The target is a DUF2019 domain-containing protein from Actinomycetes.

Target sequence: MTSSVPPDVPALIERYEALAVAWDTEAVAKRANKIFDQLHAIALHLRPDAEGRKRLEALLAHPNRGVRLKAAGDCLAWASPAAVSALEELVTPRGRHSLSAETTLQEFRAGRMSVDW

Starting binder sequence: MDEKEKKIIEALKAYIKKKGSEPVSIDIFIRRFDPSLGHPIILARVRTKNKKTEALIAEIEGGKITLRPATDDEKYIFNAEELE

Predicted complex (target, then binder):
């Protein structure tokens, strides 16, 4: 019997998706940081759970390229092959977030990114 | 376009290395070339474990790329944009 209400995985994913859409278009650094912190907190809850990891990886196919970029970055915490593939698909064809995806891949592969924070 | 993009990526990687911080997120936006300035303007947001986000402007002149922090005015201009 649950005596507290941890957010269930579907609810966390729904909230993550909405926040990632907002993050994608937020130009003001302070507001973007606030959204990023919320996304990171959700990712931390999902990361240890197999269903959570699967649901986050499902966002790698999201129609919004910003959602794909953010989800791929979070899935790098367990070196997700799907996340690497999603980043590669953002690099080519060229479009929104292509430079971000390419730079992220280069830094990740070189071991210069902190992915499990 | 491809050559310009690679130079921007190389400049950004050099900037990150110079700062000595490991990034947790790299988010690059490119705005249209401003004819009055003679160089492209790009906004990059780099996030580290210490939650410091930097907005950076890439200035390209004579095949040389420099990155500098965006001014306050420049920070209000930028929206996410697709690559040209």
């Amino acid at each position: 019997m649950t005596s507290s209400v941890p957010p269930d995985v579907p609810a966390l994913i729904e909230r993550y998706e909405a926040l990632a859409v907002a993050w994608d278009t937020e130009a003001v650094a302070k507001r973007a940081n606030k959204i990023f912190d919320q996304l990171h907190a959700i990712a931390l809850h999902l990361r240890p759970d197999a269903e959570g990891r699967k649901r986050l990886e499902a966002l790698l196919a999201h129609p919004n390229r910003g959602v794909r970029l953010k989800a791929a970055g979070d899935c790098l915490a367990w070196a997700s092959p799907a996340a690497v593939s999603a980043l590669e698909e953002l690099v080519t064809p060229r479009g929104r977030h292509s430079l971000s995806a390419e730079t992220t891949l280069q830094e990740f592969r070189a071991g210069r990114m902190s992915v499990d924070w | 376009m491809d050559e310009k993009e690679k130079k921007i990526i190389e400049a950004l990687k050099a900037y990150i290395k110079k700062k000595g911080s490991e990034p947790v997120s790299i988010d690059i936006f490119i705005r249209r070339f401003d004819p009055s300035l003679g160089h492209p303007i790009i906004l990059a947001r780099v996030r580290t474990k210490n939650k410091k986000t930097e907005a950076l402007i890439a200035e390209i002149e004579g095949g040389k790329i420099t990155l500098r922090p965006a001014t306050d005015d420049e920070k209000y201009i930028f929206n996410a944009e697709e690559l040209e």

All structures and binding outcomes described here are computed predictions, not measurements.

The first candidate makes the change L12A in the binder's first helix, and it scores below the starting design. Neither version settles into a reliable position on the target, so contacts cannot explain the difference. The starting design remains the current lead.

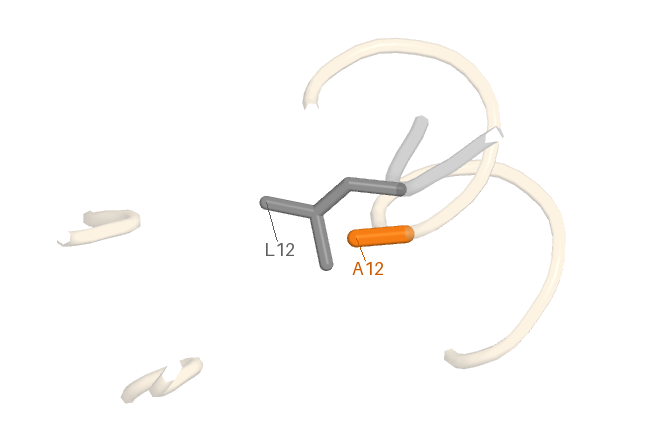
Superimposed close-up of L12A, with no target residue near enough to draw; in all close-ups the old side chain is gray, the new one orange and target residues blue. In every panel, a dashed line is a polar contact in that particular model; a bond that most other predictions lack is treated as absent in the text.

Pairing L12M with V24A, in the binder's first strand, gives weaker predicted binding. Methionine is more flexible than leucine and alanine is smaller than valine, but with no dependable model of the complex, neither difference can be blamed. Both changes are dropped.

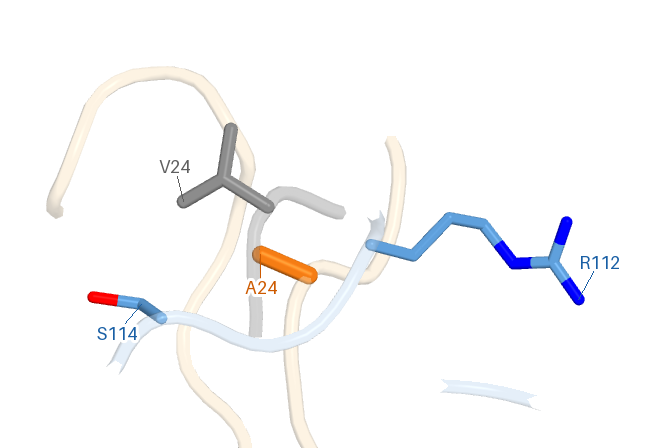
Superimposed close-up of V24A with target R112 and S114.

With V24W, predicted affinity falls. A large aromatic ring offers more surface to bury, yet the binder's placement remains uncertain, and valine stays.

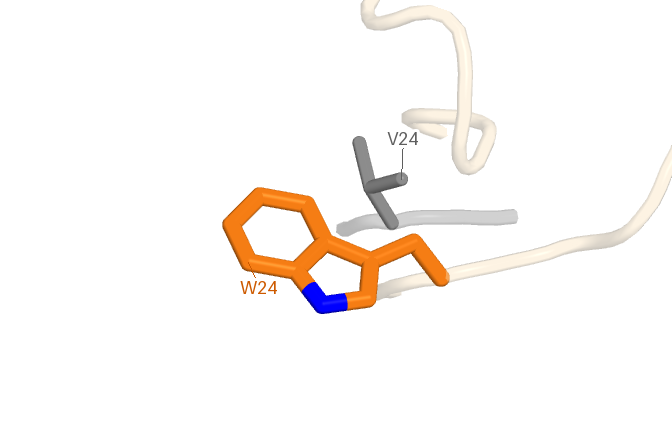
Superimposed close-up of V24W, with no target residue in range.

The next candidate combines D27S in the first strand with R45W in the second and scores about level with the current lead. Removing these two charges yields no well-defined complex, and the pair is not kept.

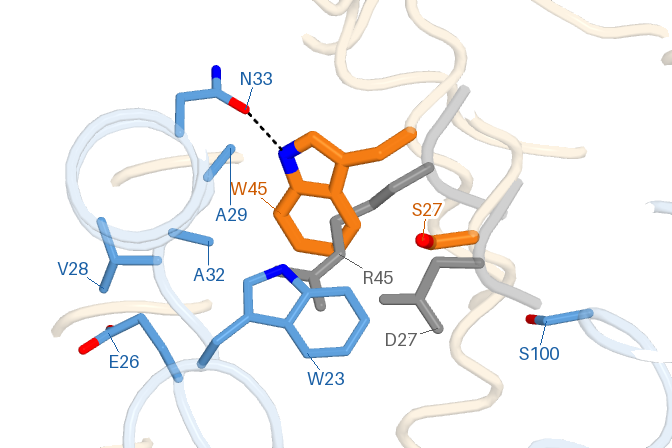
R45W and D27S among target residues including W23, E26, A29 and S100.

V24L scores below the current lead. Even this modest enlargement leaves the binding position unresolved, so there are no trustworthy contacts to interpret. The starting design still stands.

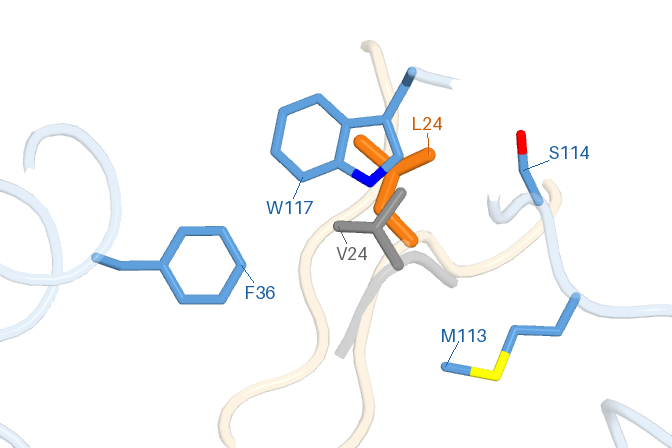
V24L beside target F36, M113, S114 and W117.

When P23L and S25F are made together, predicted binding is stronger, and the binder takes up a well-defined position. Its L23, in the loop before the first strand, rests against target E107 and M113 and forms a backbone-to-backbone hydrogen bond with target S114. Its F25, on the strand itself, nestles among target W23, F36, K70 and G73.

Both changes make chemical sense. Leucine supplies a nonpolar side chain and a backbone NH that proline lacks, while phenylalanine can fill an aromatic patch that serine is too small and polar to cover. Their separate contributions are unknown, and the pair becomes the current lead.

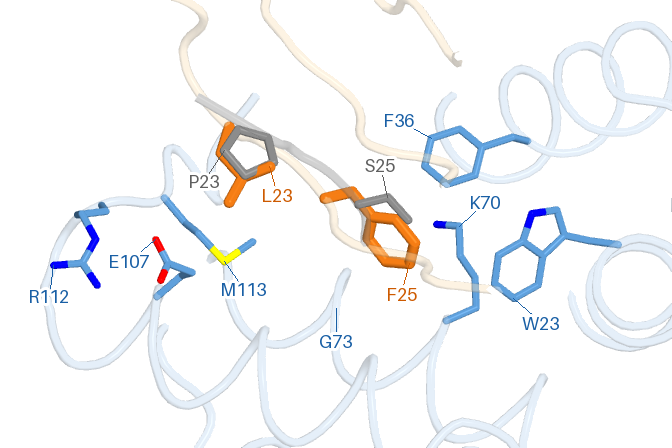
S25F and P23L with target residues including W23, F36, E107 and M113.

M1I with E22D leaves predicted affinity essentially unchanged. Binder M1 lies against target L99 and E102, and binder E22 touches and hydrogen bonds to target S114; neither shorter replacement holds a lasting contact. Elsewhere, binder I28 picks up target L99, and binder R45 trades contact with target W23 for a hydrogen bond to the backbone of target E26. These gains may offset the losses. The current lead is retained.

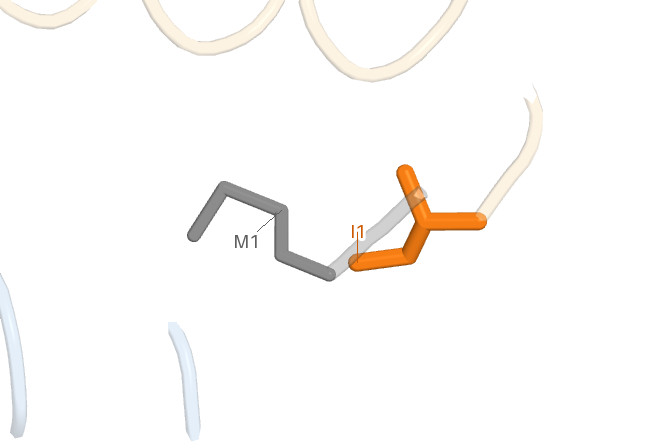
Superimposed close-up of M1I, with no target residue close enough to show.

Under L23D, the modelled interface deteriorates sharply. The binder no longer has a reliable position, so the leucine's contacts with target E107, M113 and S114 have no clear successors. Aspartate probably fails on two counts: it removes nonpolar surface beside a methionine and brings negative charge toward a glutamate. Leucine stays.

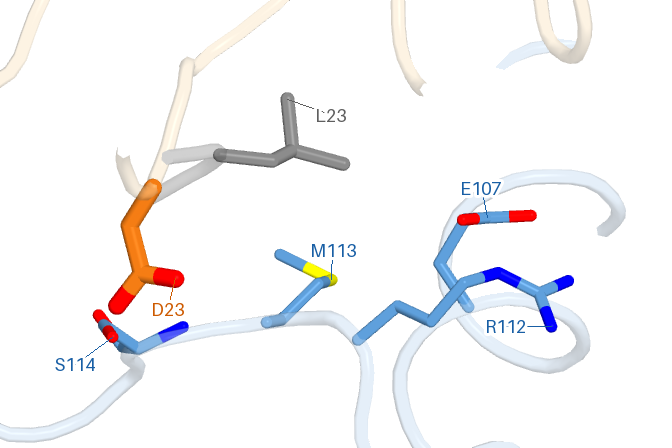
Superimposed close-up of L23D with target E107, R112, M113 and S114.

E84N, at the binder's C-terminus, raises predicted affinity. Neither residue holds a steady contact with the target at this stage, although binder F25 now also reaches target L69. The contacts give no direct reason why removing this negative charge helps. N84 is carried forward.

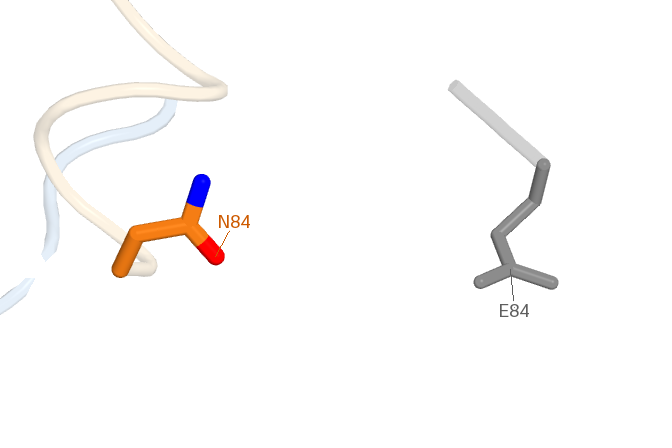
Superimposed close-up of E84N, with no target residue nearby.

The L23H candidate scores below the current lead. Histidine preserves the packing against target E107 and M113 and the backbone bond to S114, and it adds a hydrogen bond to E107. Around it, binder K13 exchanges a hydrogen bond to target Q106 for a salt bridge with E102, binder I16 meets target T103 and E107, and binder M1 leaves target L99 and E102.

An extra hydrogen bond is not automatically a gain, since polar groups must shed water to form it. This spot seems to suit the nonpolar leucine better, and the change is discarded.

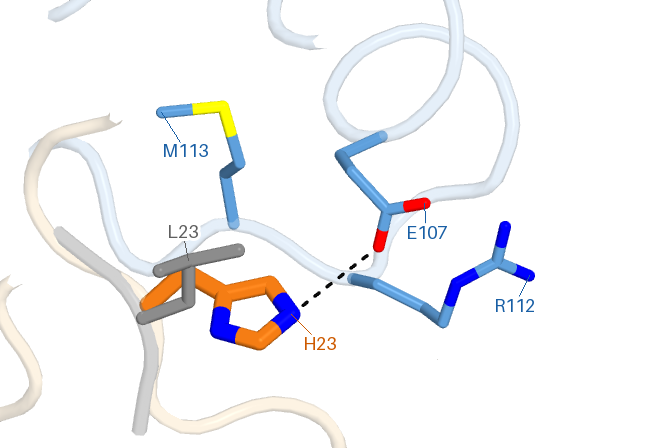
L23H next to target E107, R112 and M113.

Combining K13E in the first helix with K49Q in a loop makes predicted binding much weaker, and the binder's placement becomes unreliable. In the current lead, K13 hydrogen bonds to target Q106 and forms a salt bridge with target E107, while K49 leans on target W117. Glutamate at position 13 would turn attraction to E107 into repulsion, a plausible cause, though K49Q may contribute. Neither change is kept.

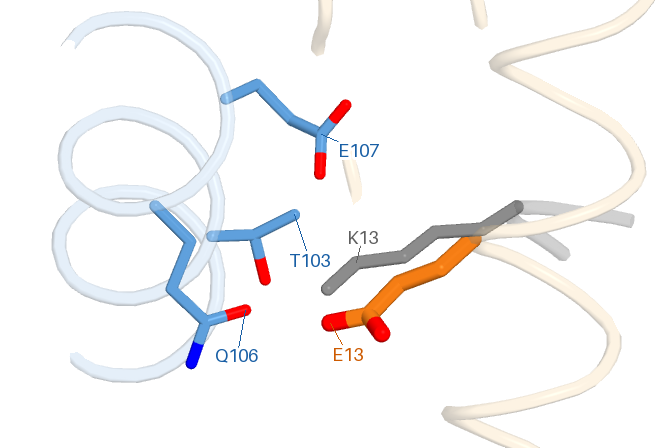
Superimposed close-up of K13E with target T103, Q106 and E107.

With K13L alone, the modelled interface improves. Leucine gives up the hydrogen bond to target Q106 and the salt bridge with E107, but it still packs against E107 and adds T103. It also removes a positive charge that sits close to target R112. Nonpolar packing and relief of that repulsion apparently outweigh the lost polar bonds. This candidate becomes the current lead.

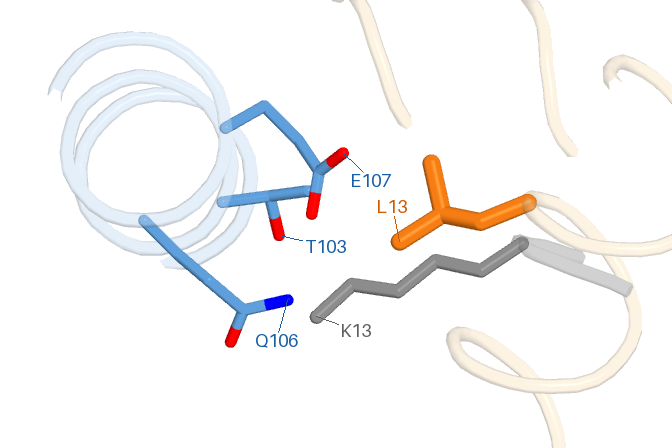
K13L facing target T103, Q106 and E107.

I28V, in the first strand, makes little difference to predicted binding. Valine keeps the contact with target L99 and the backbone hydrogen bond to S100, but both it and binder L13 lose touch with target T103. Binder M1 gains a backbone hydrogen bond to target E102. The smaller side chain seems tolerated without offering an advantage, so I28 stays.

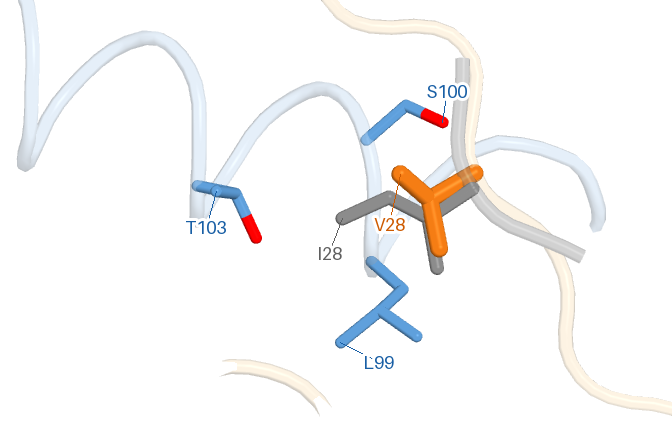
I28V alongside target L99, S100 and T103.

The next candidate carries I26L, D27E and R47D, and predicted affinity falls. Binder I26 touches target T103, E107 and M113, whereas leucine reaches only T103. Binder E27 keeps the aspartate's contact with target W23 but puts its charge near target D24. In the second strand, D47 loses everything the arginine provides: a hydrogen bond to target N33, packing on F36 and W117, and a salt bridge with D37.

Any of the three could be costly, and new contacts from binder E5 and I9 to target L99 and T103, respectively, do not make up for them. The current lead is unchanged.

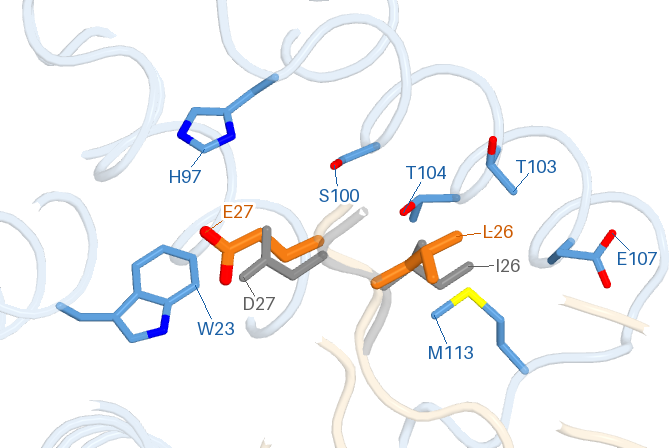
I26L and D27E with target residues including W23, T103, E107 and M113.

L67V, in the binder's fourth strand, scores above the current lead. Neither side chain has a lasting contact with the target, so the effect is presumably indirect, perhaps through the binder's own packing. Binder M1 gains a backbone hydrogen bond to target E102, binder E5 a salt bridge with target R94, and binder D27 a hydrogen bond to target H97. Meanwhile binder F25 leaves target G73, and binder I26 leaves target E107 and M113. V67 is adopted.

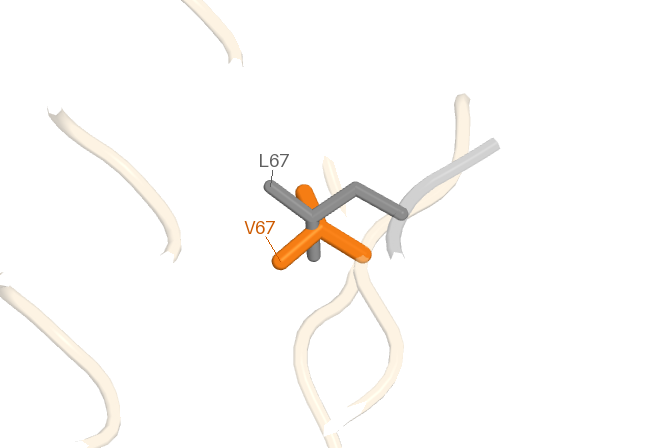
Close-up of L67V, with no target residue within drawing distance.

L13R, L23T and F25M together score far below the current lead, and no dependable complex remains. Arginine restores positive charge near target R112, threonine offers less nonpolar surface to target E107 and M113, and methionine removes the ring lying against target W23, F36, L69 and K70. Three packing sites are disturbed at once, so the damage cannot be assigned to one. All three changes are dropped.

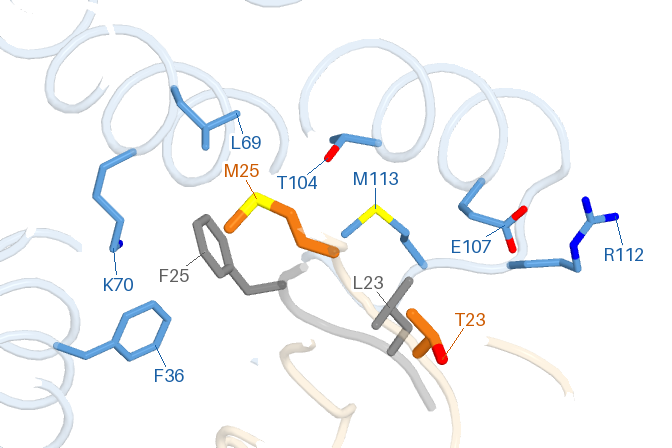
Superimposed close-up of F25M and L23T with target residues including F36, K70, E107 and M113.

Predicted binding is stronger with R47K, T53M and E81S. Binder position 47 loses its salt bridge with target D37, but lysine keeps the contact with F36 and adds W117. In a binder loop, M53 replaces the threonine's hydrogen bonds to target N33 with packing against N33 and F36. Binder position 81 has no steady partner before or after, and binder V24 slips away from target S114.

The long, flexible side chains may cover this aromatic surface better, although no change is tested separately. All three join the current lead.

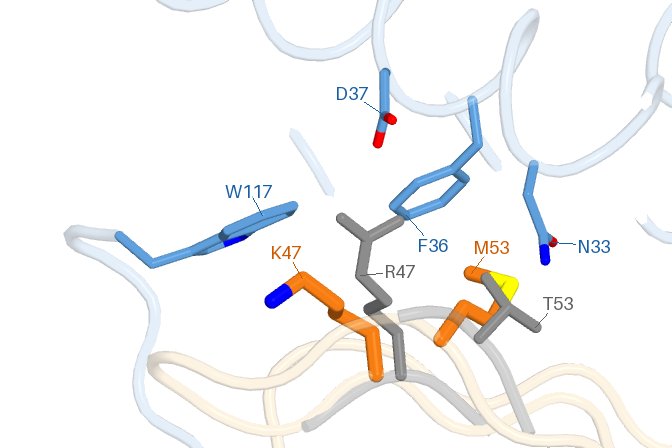
R47K and T53M with target N33, F36, D37 and W117.

V24L, now made on a binder with a defined position, leaves predicted affinity about where it is. Valine touches only target W117, and the longer leucine also reaches S114, but binder F25 loses target L69. The exchange appears to be even, and V24 is retained.

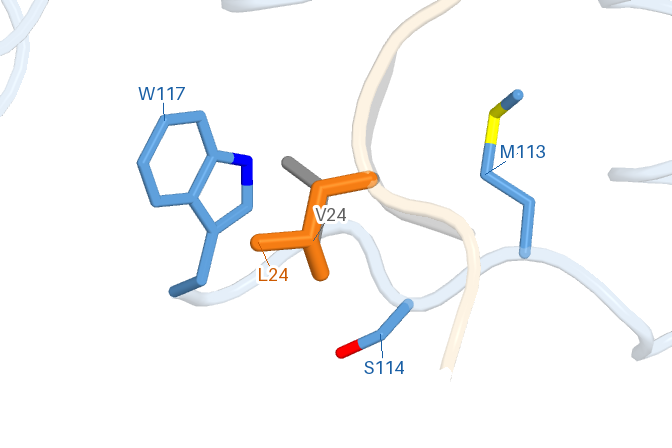
V24L near target M113, S114 and W117.

When V24L is accompanied by the loop changes K75N and F78R, the modelled interface improves. Binder L24 again spans target S114 and W117, and N75 keeps the lysine's contact with target A29. Binder F78 only grazes target A27, and R78 has no steady partner. Nearby, binder Y76 now packs against target A27, binder I77 forms a backbone-to-backbone hydrogen bond with it, and binder R45 meets target A29. Binder F25 loses target L69 and K70, and binder I28 stops packing against target S100.

Since V24L alone makes little difference, the gain probably involves one or both loop changes, perhaps by letting the loop settle against the target. All three are kept.

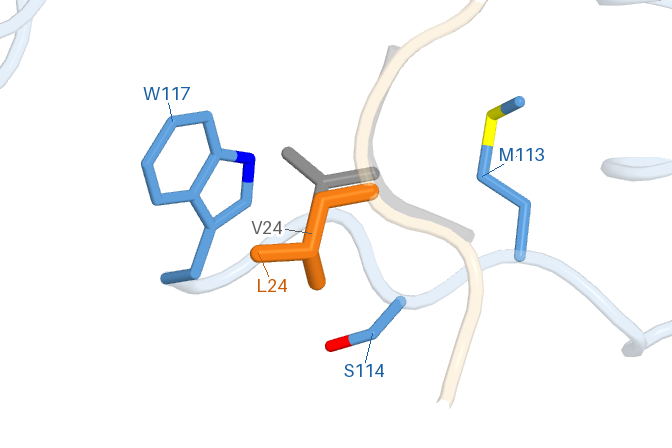
V24L shown with target M113, S114 and W117.

This candidate is the best design overall, with a confidently modelled interface and far stronger predicted binding than the start. It carries K13L, P23L, V24L, S25F, R47K, T53M, L67V, K75N, F78R, E81S and E84N.

Final binder sequence: MDEKEKKIIEALLAYIKKKGSELLFIDIFIRRFDPSLGHPIILARVKTKNKKMEALIAEIEGGKITVRPATDDENYIRNASELN

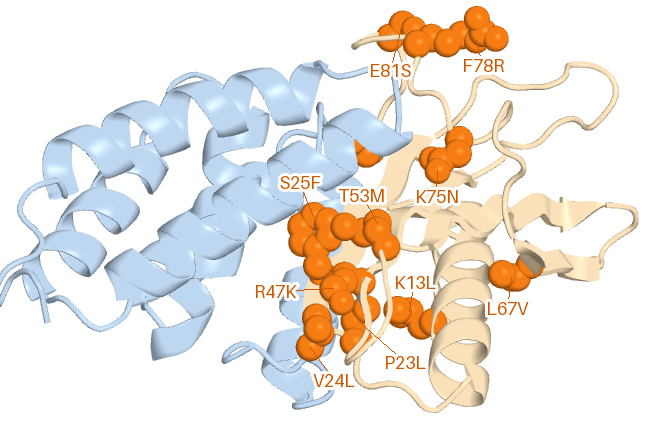
The whole final complex, with the target pale blue, the binder pale orange and side chains that differ from the start as orange spheres.

For this target, the predictions favor a largely nonpolar interface centred on binder positions 23 to 28. They favor leucine at 23 against target E107 and M113, an aromatic ring at 25 against target W23 and F36, and leucine at 13 against target T103 and E107. Binder I26 and I28 also cover target T103, while binder M1, I9, I28 and I30 surround target L99. Long side chains such as K47 and M53 appear to suit target W117 and F36, respectively.

Polar contacts complete the modelled interface. Backbone hydrogen bonds join binder L23 to target S114, binder I28 to target S100, and binder I77 to target A27. Binder E5 pairs with target R94, and binder D27 hydrogen bonds to target S100. Binder N84, initially without a steady partner, ends up against target R96 and H97, with hydrogen bonds to H97 and the backbone of S98 and L99.

The predictions disfavor polar replacements for binder L23, especially aspartate. Less certainly, because those changes come in groups, they argue against acidic residues at binder positions 13 and 47 and against giving up the ring at 25. Where a salt bridge or hydrogen bond competes with close nonpolar packing on this surface, they tend to favor the packing.